# Nanobody edits at a strand surface of an IS110 family transposase

The nanobody covers a largely hydrophobic set of strands and adjoining loops on an IS110 family transposase from *Burkholderia cenocepacia*. Every structure and binding outcome described here is a computational prediction, not a measurement.

Target: MSQPVFVGIDVAKDSVEVCCSDTSTHAFENTEAEHAKLLRWLRRKTVTLVILEATGGYERACAVALAGAGLPVSVI

Starting nanobody: EVQLQESGGGLVQAGGSLRLSCAASGSDYSFIFMGWYRQAPGKQREVVAVISSDGITTYVDSVKGRFTISRDNAKNTVYLQMNSLKPEDTAVYYCNVFYFGKGFKPEWGKGTLVTVSS

Predicted complex (target, then binder):
Amino acid sequence: MSQPVFVGIDVAKDSVEVCCSDTSTHAFENTEAEHAKLLRWLRRKTVTLVILEATGGYERACAVALAGAGLPVSVI
Amino acid sequence: EVQLQESGGGLVQAGGSLRLSCAASGSDYSFIFMGWYRQAPGKQREVVAVISSDGITTYVDSVKGRFTISRDNAKNTVYLQMNSLKPEDTAVYYCNVFYFGKGFKPEWGKGTLVTVSS
């Protein structure tokens, strides 16, 4: 079984940078299709918490996609 | 560039306690996660505990109820209180930090050795 992880996500206008407490990282584009790929990637893990930094709205679509899929998302 | 220094390891009898510290220096970052990891001889490095900037914690099952992670945001320091130590906790313990933009520090420190004798 995979160990529980925290996930930090840095969302910019065109990019989504992801780091996990298991030390894995990945980058995605900031598009709906890429948010779906991010969600599939996160589904391989046991996610305890996802933290996104508020970036004036660029983070909203990503945050909604992950929260809508049932992940525990916090925007700070 | 961030520099991490682990300390507080040592030799302790089973059932004993140790407190590890890890100070982050070299720049004034706000870390979103700080965590402790360990590597026993012949095994892969594993996560032990992680703490968020808001104080939310997670632990590997084998240490739950025995170890407590905490952080001092003003000092950029993370601690691990290890109680009821067992021989299987013997490992080199490492810390790492996570921040927006760069993720985690890719180079591990030297770590601090914890040896638990039966």

Numbering is sequential along each chain, not by an antibody scheme. Residues are the nanobody's unless assigned to the target. Each variant is compared with the working design, the best so far, which changes only where stated.

## Variant 1

Ser53 to Arg, Ile56 to Val and Phe100 to Tyr are predicted to diminish binding. No reliable complex emerges. In CDR3, Phe100 lay among target Ile9, Ile51, Leu52 and Ile76, where a hydroxyl may be unwelcome, although the CDR2 edits could also contribute.

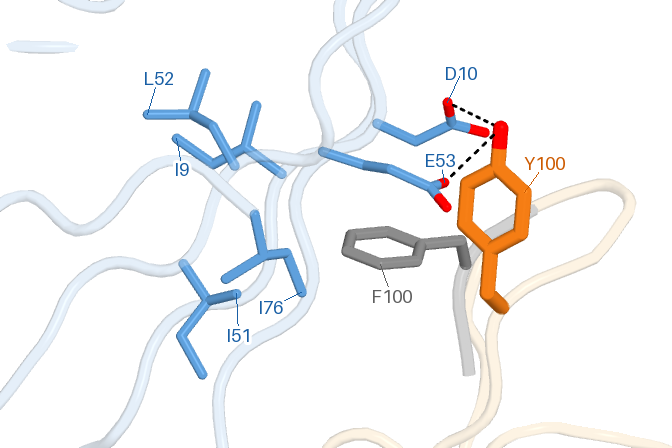
Phe100 to Tyr near target Ile9, Ile51 and Ile76, with the old side chain gray, the new orange and target residues blue. These views use one predicted model apiece and draw its polar contacts as dashes; the discussion ignores those that don't recur across predictions.

## Variant 2

With Ser52 to Tyr, Phe98 to Asp and Gly101 to His, predicted affinity is much lower. The placement becomes uncertain. Tyr may crowd target Phe6, which Ser52 touched, and His may disturb the backbone hydrogen bond from Gly101 to target Asp10.

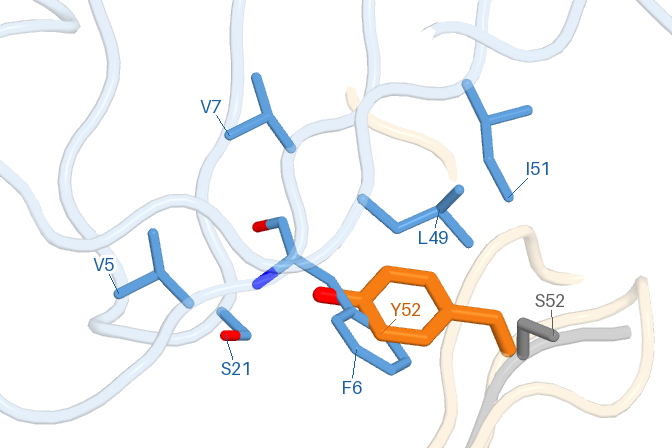
Ser52 to Tyr, overlaid on the earlier pose, near target Phe6 and Leu49.

## Variant 3

Val50 to Lys, Tyr59 to Gly and Phe104 to Leu score far below the working design. The model settles on no clear arrangement. Val50, in CDR2, touched target Phe6 and Ser21, where burying a charge could be costly. Phe104, in CDR3, met target Thr23 and Thr25.

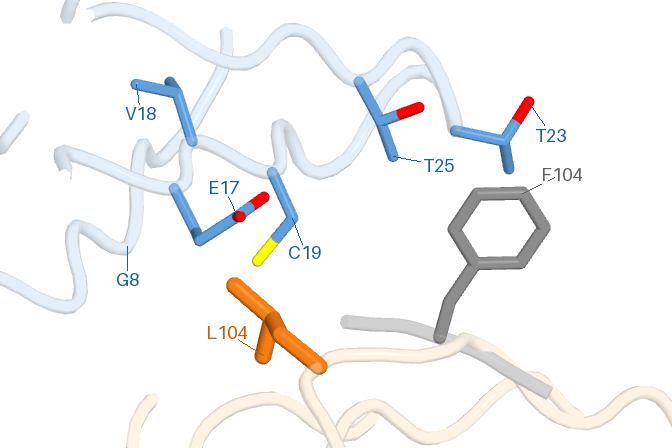
Phe104 to Leu, overlaid on the earlier pose, near target Cys19, Thr23 and Thr25.

## Variant 4

Ile56 to Gln, Thr58 to Lys and Phe98 to Trp underperform in silico. Gln56 keeps target Leu49, Lys58 adds target Thr48, and Trp98 trades target Ser21 for Cys20. Ser52 loses target Phe6 and Phe100 loses target Ile76, suggesting that the larger side chains loosen the fit elsewhere.

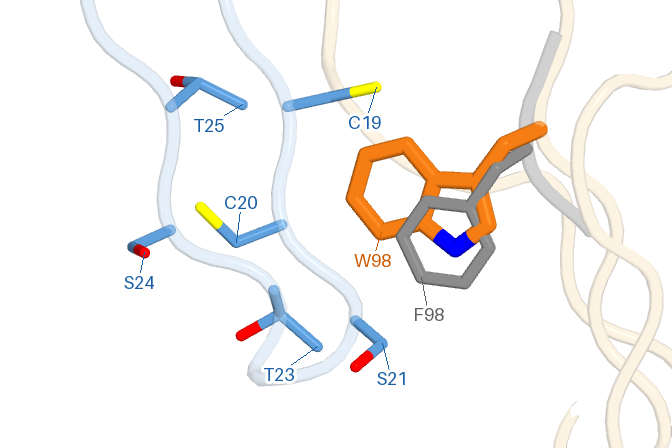
Phe98 to Trp near target Cys19, Cys20 and Ser21.

## Variant 5

Ile56 to Glu and Thr58 to Leu are predicted to boost binding, and the variant becomes the working design. Thr58 met only target Phe6, whereas Leu also covers target Pro4 and Val5. Glu56 keeps target Leu49 and adds Phe6. Broader nonpolar contact between CDR2 and this loop plausibly explains the gain.

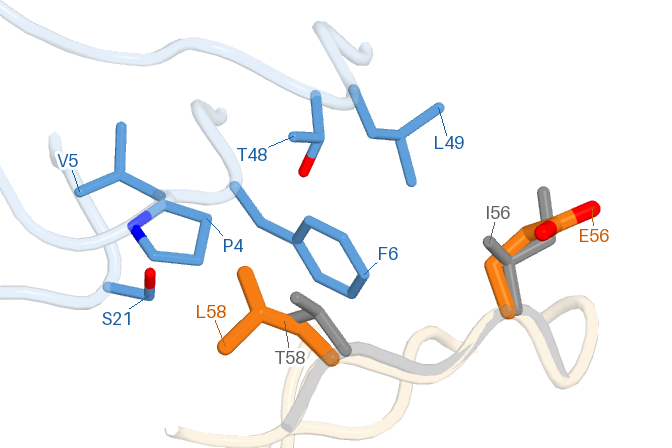
Thr58 to Leu and Ile56 to Glu near target Pro4, Val5, Phe6 and Leu49.

## Variant 6

After Val50 to Arg and Ser52 to Leu, predicted binding is reduced. Both still touch target Phe6, and Arg50 hydrogen-bonds to the backbone of target Pro4. However, the nanobody shifts, and Phe33 in CDR1 loses target Val7, Gly8 and Ile51. The added bulk probably displaces it.

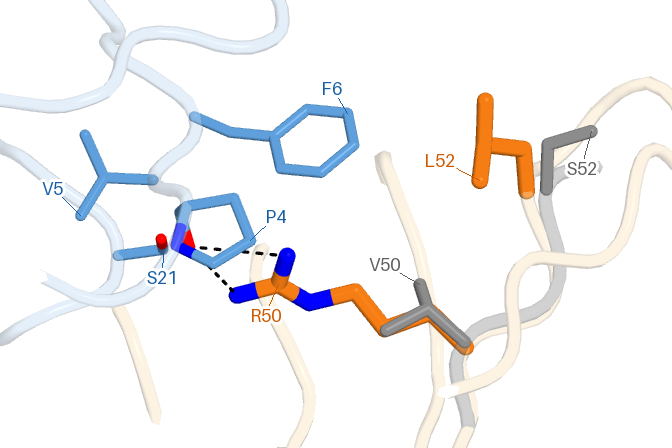
Val50 to Arg and Ser52 to Leu near target Pro4 and Phe6, with the old binder overlaid on the new pose.

## Variant 7

Leu58 to Ala with Phe98 to Arg scores below the working design. The shorter Ala58 no longer reaches target Val5, and Arg98 keeps target Cys19 but loses Gly8. Phe33 also leaves target Val7, Gly8 and Ile51. A new hydrogen bond from Asp54 to target Ser74 apparently does not compensate.

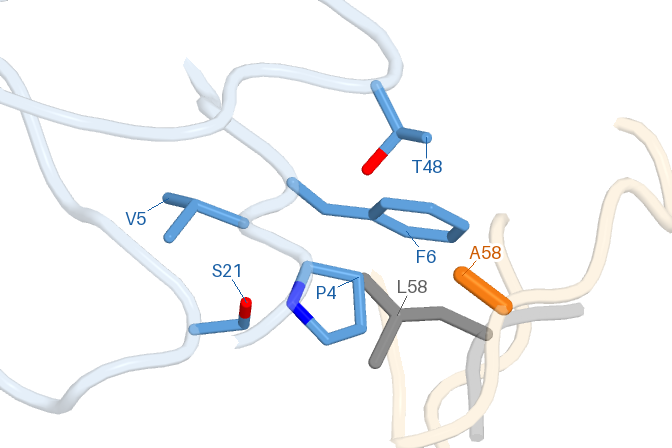
Leu58 to Ala near target Pro4, Val5 and Phe6.

## Variant 8

Ser52 to Lys, Gly101 to Glu and Phe104 to Leu are predicted to diminish binding sharply. No dependable structure results. Lys brings a long, charged chain beside target Phe6, and Glu could repel target Asp10. Phe104 had lain along target Cys19, Cys20, Ser21 and Thr23.

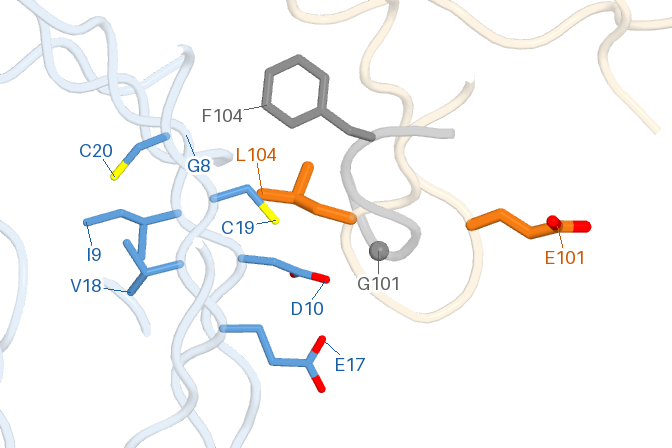
Phe104 to Leu and Gly101 to Glu, overlaid on the earlier pose, near target Asp10, Glu17 and Cys19.

## Variant 9

For Ser52 to Phe, Thr57 to Asn and Phe98 to Lys, predicted affinity is far lower. The docking is unresolved. Thr57 only grazed target Phe6, so likelier causes are a ring crowding position 52 or the loss of Phe98 against target Gly8 and Cys19.

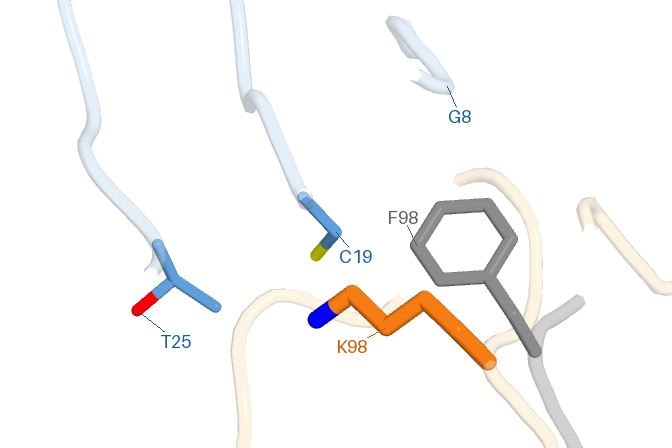
Phe98 to Lys, overlaid on the earlier pose, near target Gly8 and Cys19.

## Variant 10

Ser52 to Tyr and Leu58 to Met underperform badly in silico. The complex cannot be modelled with confidence. Both positions faced target Phe6. Met preserves the nonpolar character of Leu, so crowding by Tyr seems the likelier cause.

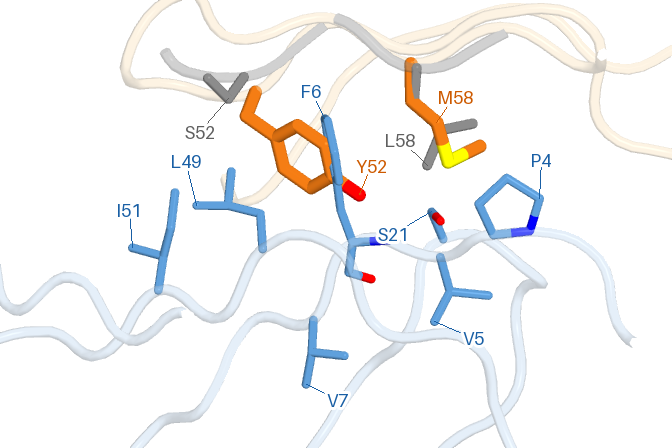
Leu58 to Met and Ser52 to Tyr, overlaid on the earlier pose, near target Pro4, Val5 and Phe6.

## Variant 11

Predicted binding is greatly reduced by Phe33 to Leu and Leu58 to Gln. The nanobody has no trustworthy placement. Leu may be too small to bridge target Phe6, Val7, Gly8 and Ile51 as Phe33 did, while Gln brings a polar amide to a nonpolar patch.

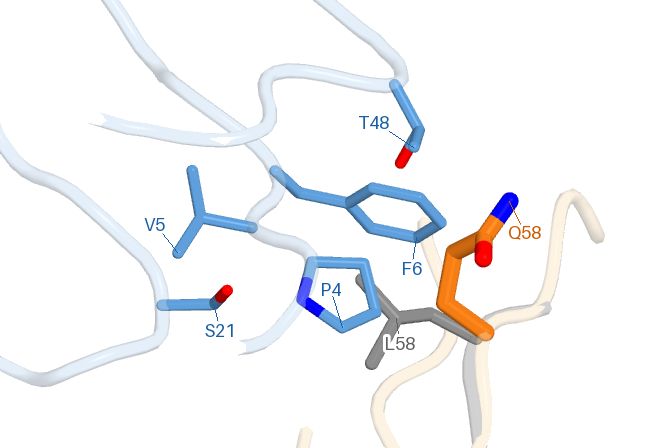
Leu58 to Gln, overlaid on the earlier pose, near target Pro4, Val5 and Phe6.

## Variant 12

Leu58 to Gln, Gly101 to Thr and Phe104 to His score below the working design. The nanobody shifts, and Gln58 retains only target Phe6. The hydrogen bond to target Asp10 disappears, and neither Thr101 nor His104 keeps a lasting contact. Polar replacements seem to loosen both CDR2 and CDR3.

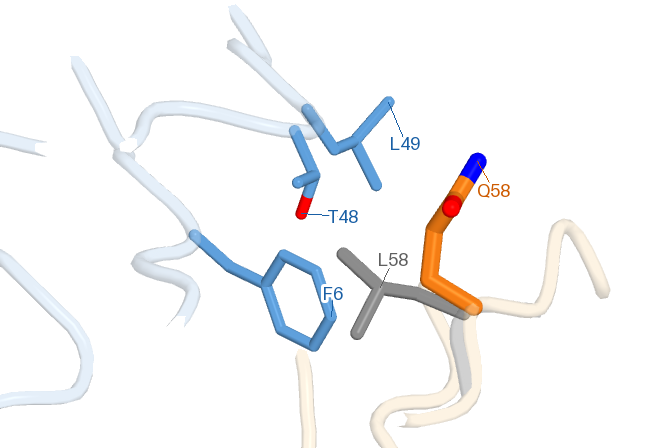
Leu58 to Gln near target Phe6, Thr48 and Leu49, with the old binder overlaid on the new pose.

## Variant 13

With Ser52 to Asp and Phe98 to Leu, predicted affinity is lower. Asp52 leaves target Phe6 and only brushes Leu49, perhaps because a carboxylate suits neither. Leu98 keeps target Cys19 but not Gly8, and Phe100 loses target Ile9 and Asp10.

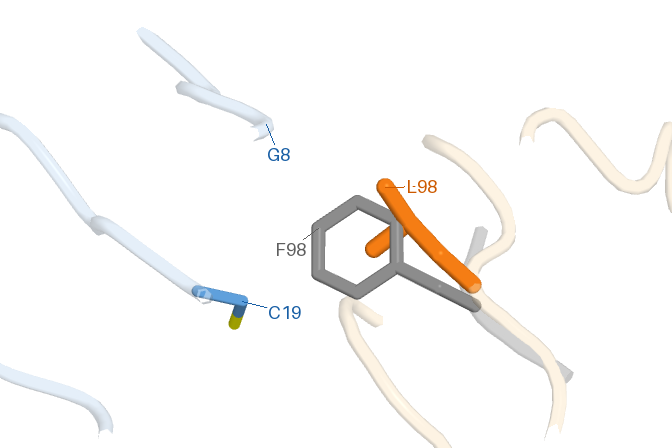
Phe98 to Leu near target Gly8 and Cys19.

## Variant 14

Ser52 to Ala, Phe104 to Ile and Lys105 to Arg strongly outperform the working design in silico and are carried forward. Ala52 keeps target Phe6 with a small, nonpolar side chain. Ile104 retains target Cys19 but exchanges Cys20, Ser21 and Thr23 for Gly8, Asp10 and Glu17. Its branched shape may suit these strands, even though Gly101 loses its hydrogen bond. Position 105 makes no persistent contact before or after, and no edit is isolated.

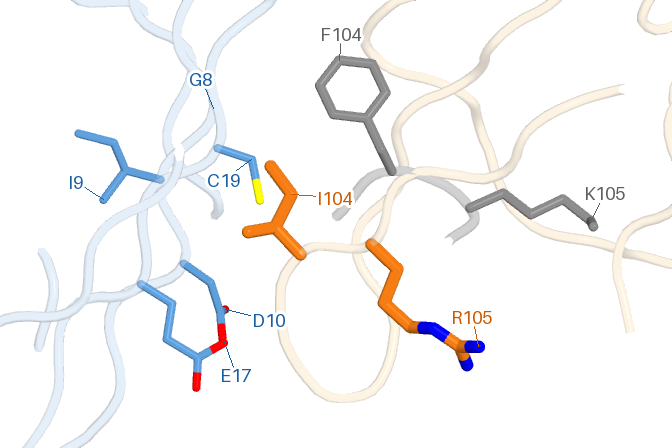
Phe104 to Ile and Lys105 to Arg near target Gly8, Asp10, Glu17 and Cys19, with the old binder overlaid on the new pose.

## Variant 15

Phe100 to Pro and Gly103 to Ser are predicted to diminish binding severely. Phe100 touched target Ile9, Asp10, Ile51, Leu52, Glu53 and Ile76; Pro retains only Glu53, and the nanobody shifts. Ser103 gains a hydrogen bond to target Glu17, apparently a poor exchange for the ring's hydrophobic contacts.

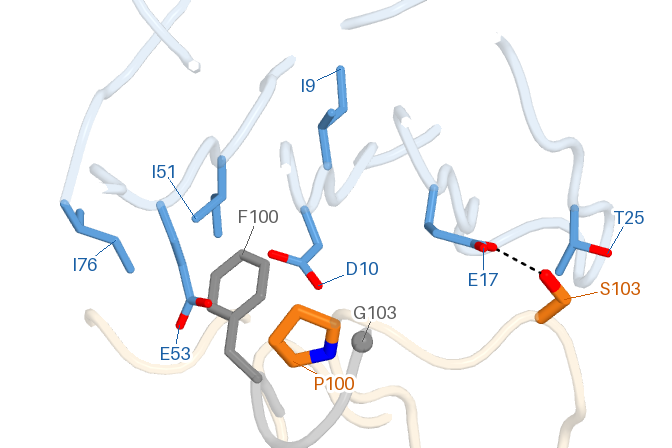
Phe100 to Pro and Gly103 to Ser near target Glu17, Ile51, Glu53 and Ile76.

## Variant 16

Predicted binding is improved by Asp28 to Ile, Asp54 to Asn and Phe98 to Arg, and all are kept. Position 28, in CDR1, stays clear of the target, and position 54 still only skims target Leu49. Arg98 keeps target Cys19 but releases Cys20, while Phe33 gains both and loses target Ile51. Arg98 also appeared in the lower-scoring variant 7, so these contacts do not clearly explain the gain.

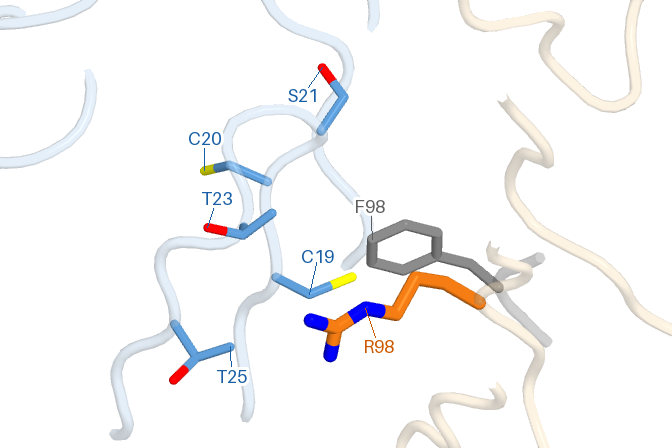
Phe98 to Arg near target Cys19, Cys20 and Ser21.

## Variant 17

Phe33 to Leu with Leu58 to Tyr scores far below the working design. Leu33 holds target Phe6 and Val7 but loses Cys19, Cys20 and Ser21, suggesting that the ring's reach matters. Tyr58 hydrogen-bonds to target Gln3 but loses Val5. Tyr59 loses its backbone hydrogen bond to target Gln3, and Phe100 leaves target Ile9 and Ile51.

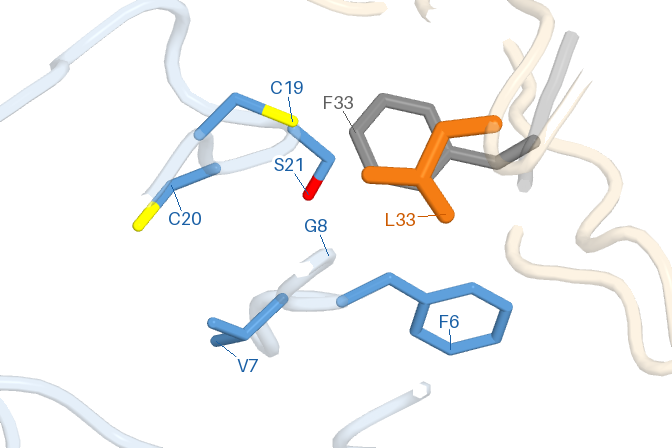
Phe33 to Leu near target Phe6, Val7, Cys19 and Ser21.

## The final design and the target's preferences

Variant 16 is the best overall, with a confidently modelled interface and predicted binding far above that of the starting nanobody.

Final nanobody: EVQLQESGGGLVQAGGSLRLSCAASGSIYSFIFMGWYRQAPGKQREVVAVIASNGETLYVDSVKGRFTISRDNAKNTVYLQMNSLKPEDTAVYYCNVRYFGKGIRPEWGKGTLVTVSS

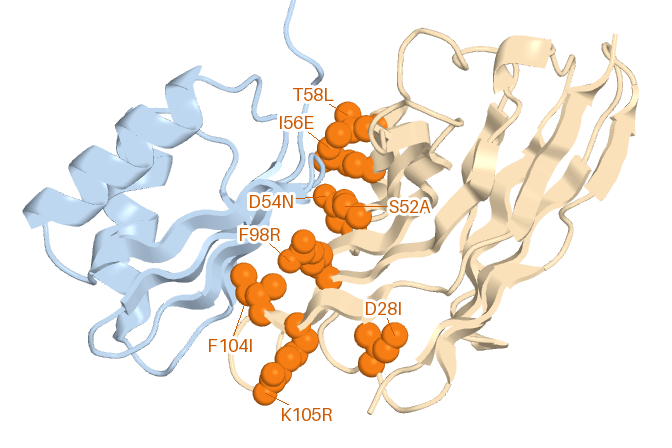
The final complex, with the target pale blue, the nanobody pale orange and side chains that differ from the start as orange spheres.

The predictions favor a mostly nonpolar interface, though edits were always tested in groups. Phe100 fills the patch around target Ile9, Ile51 and Ile76, and Phe33 spans target Phe6, Val7 and Cys19 to Ser21. Around target Phe6, they favor compact Val50, small Ala52 and branched Leu58, with Glu56 alongside.

Ile104 lies along target Glu17 to Cys19 and makes a backbone hydrogen bond to Glu17; variants with Leu or His here scored lower. Framework Tyr37 hydrogen-bonds to the backbone of target Ser21, and Trp108 touches target Thr23. Position 98, beside target Cys19, can accept Arg in the right context.

The predictions disfavor bulk or charge at positions 50 and 52, polar groups at 58, and replacement of Phe33, Phe100 or Gly101. New hydrogen bonds did not rescue variants that gave up hydrophobic contact.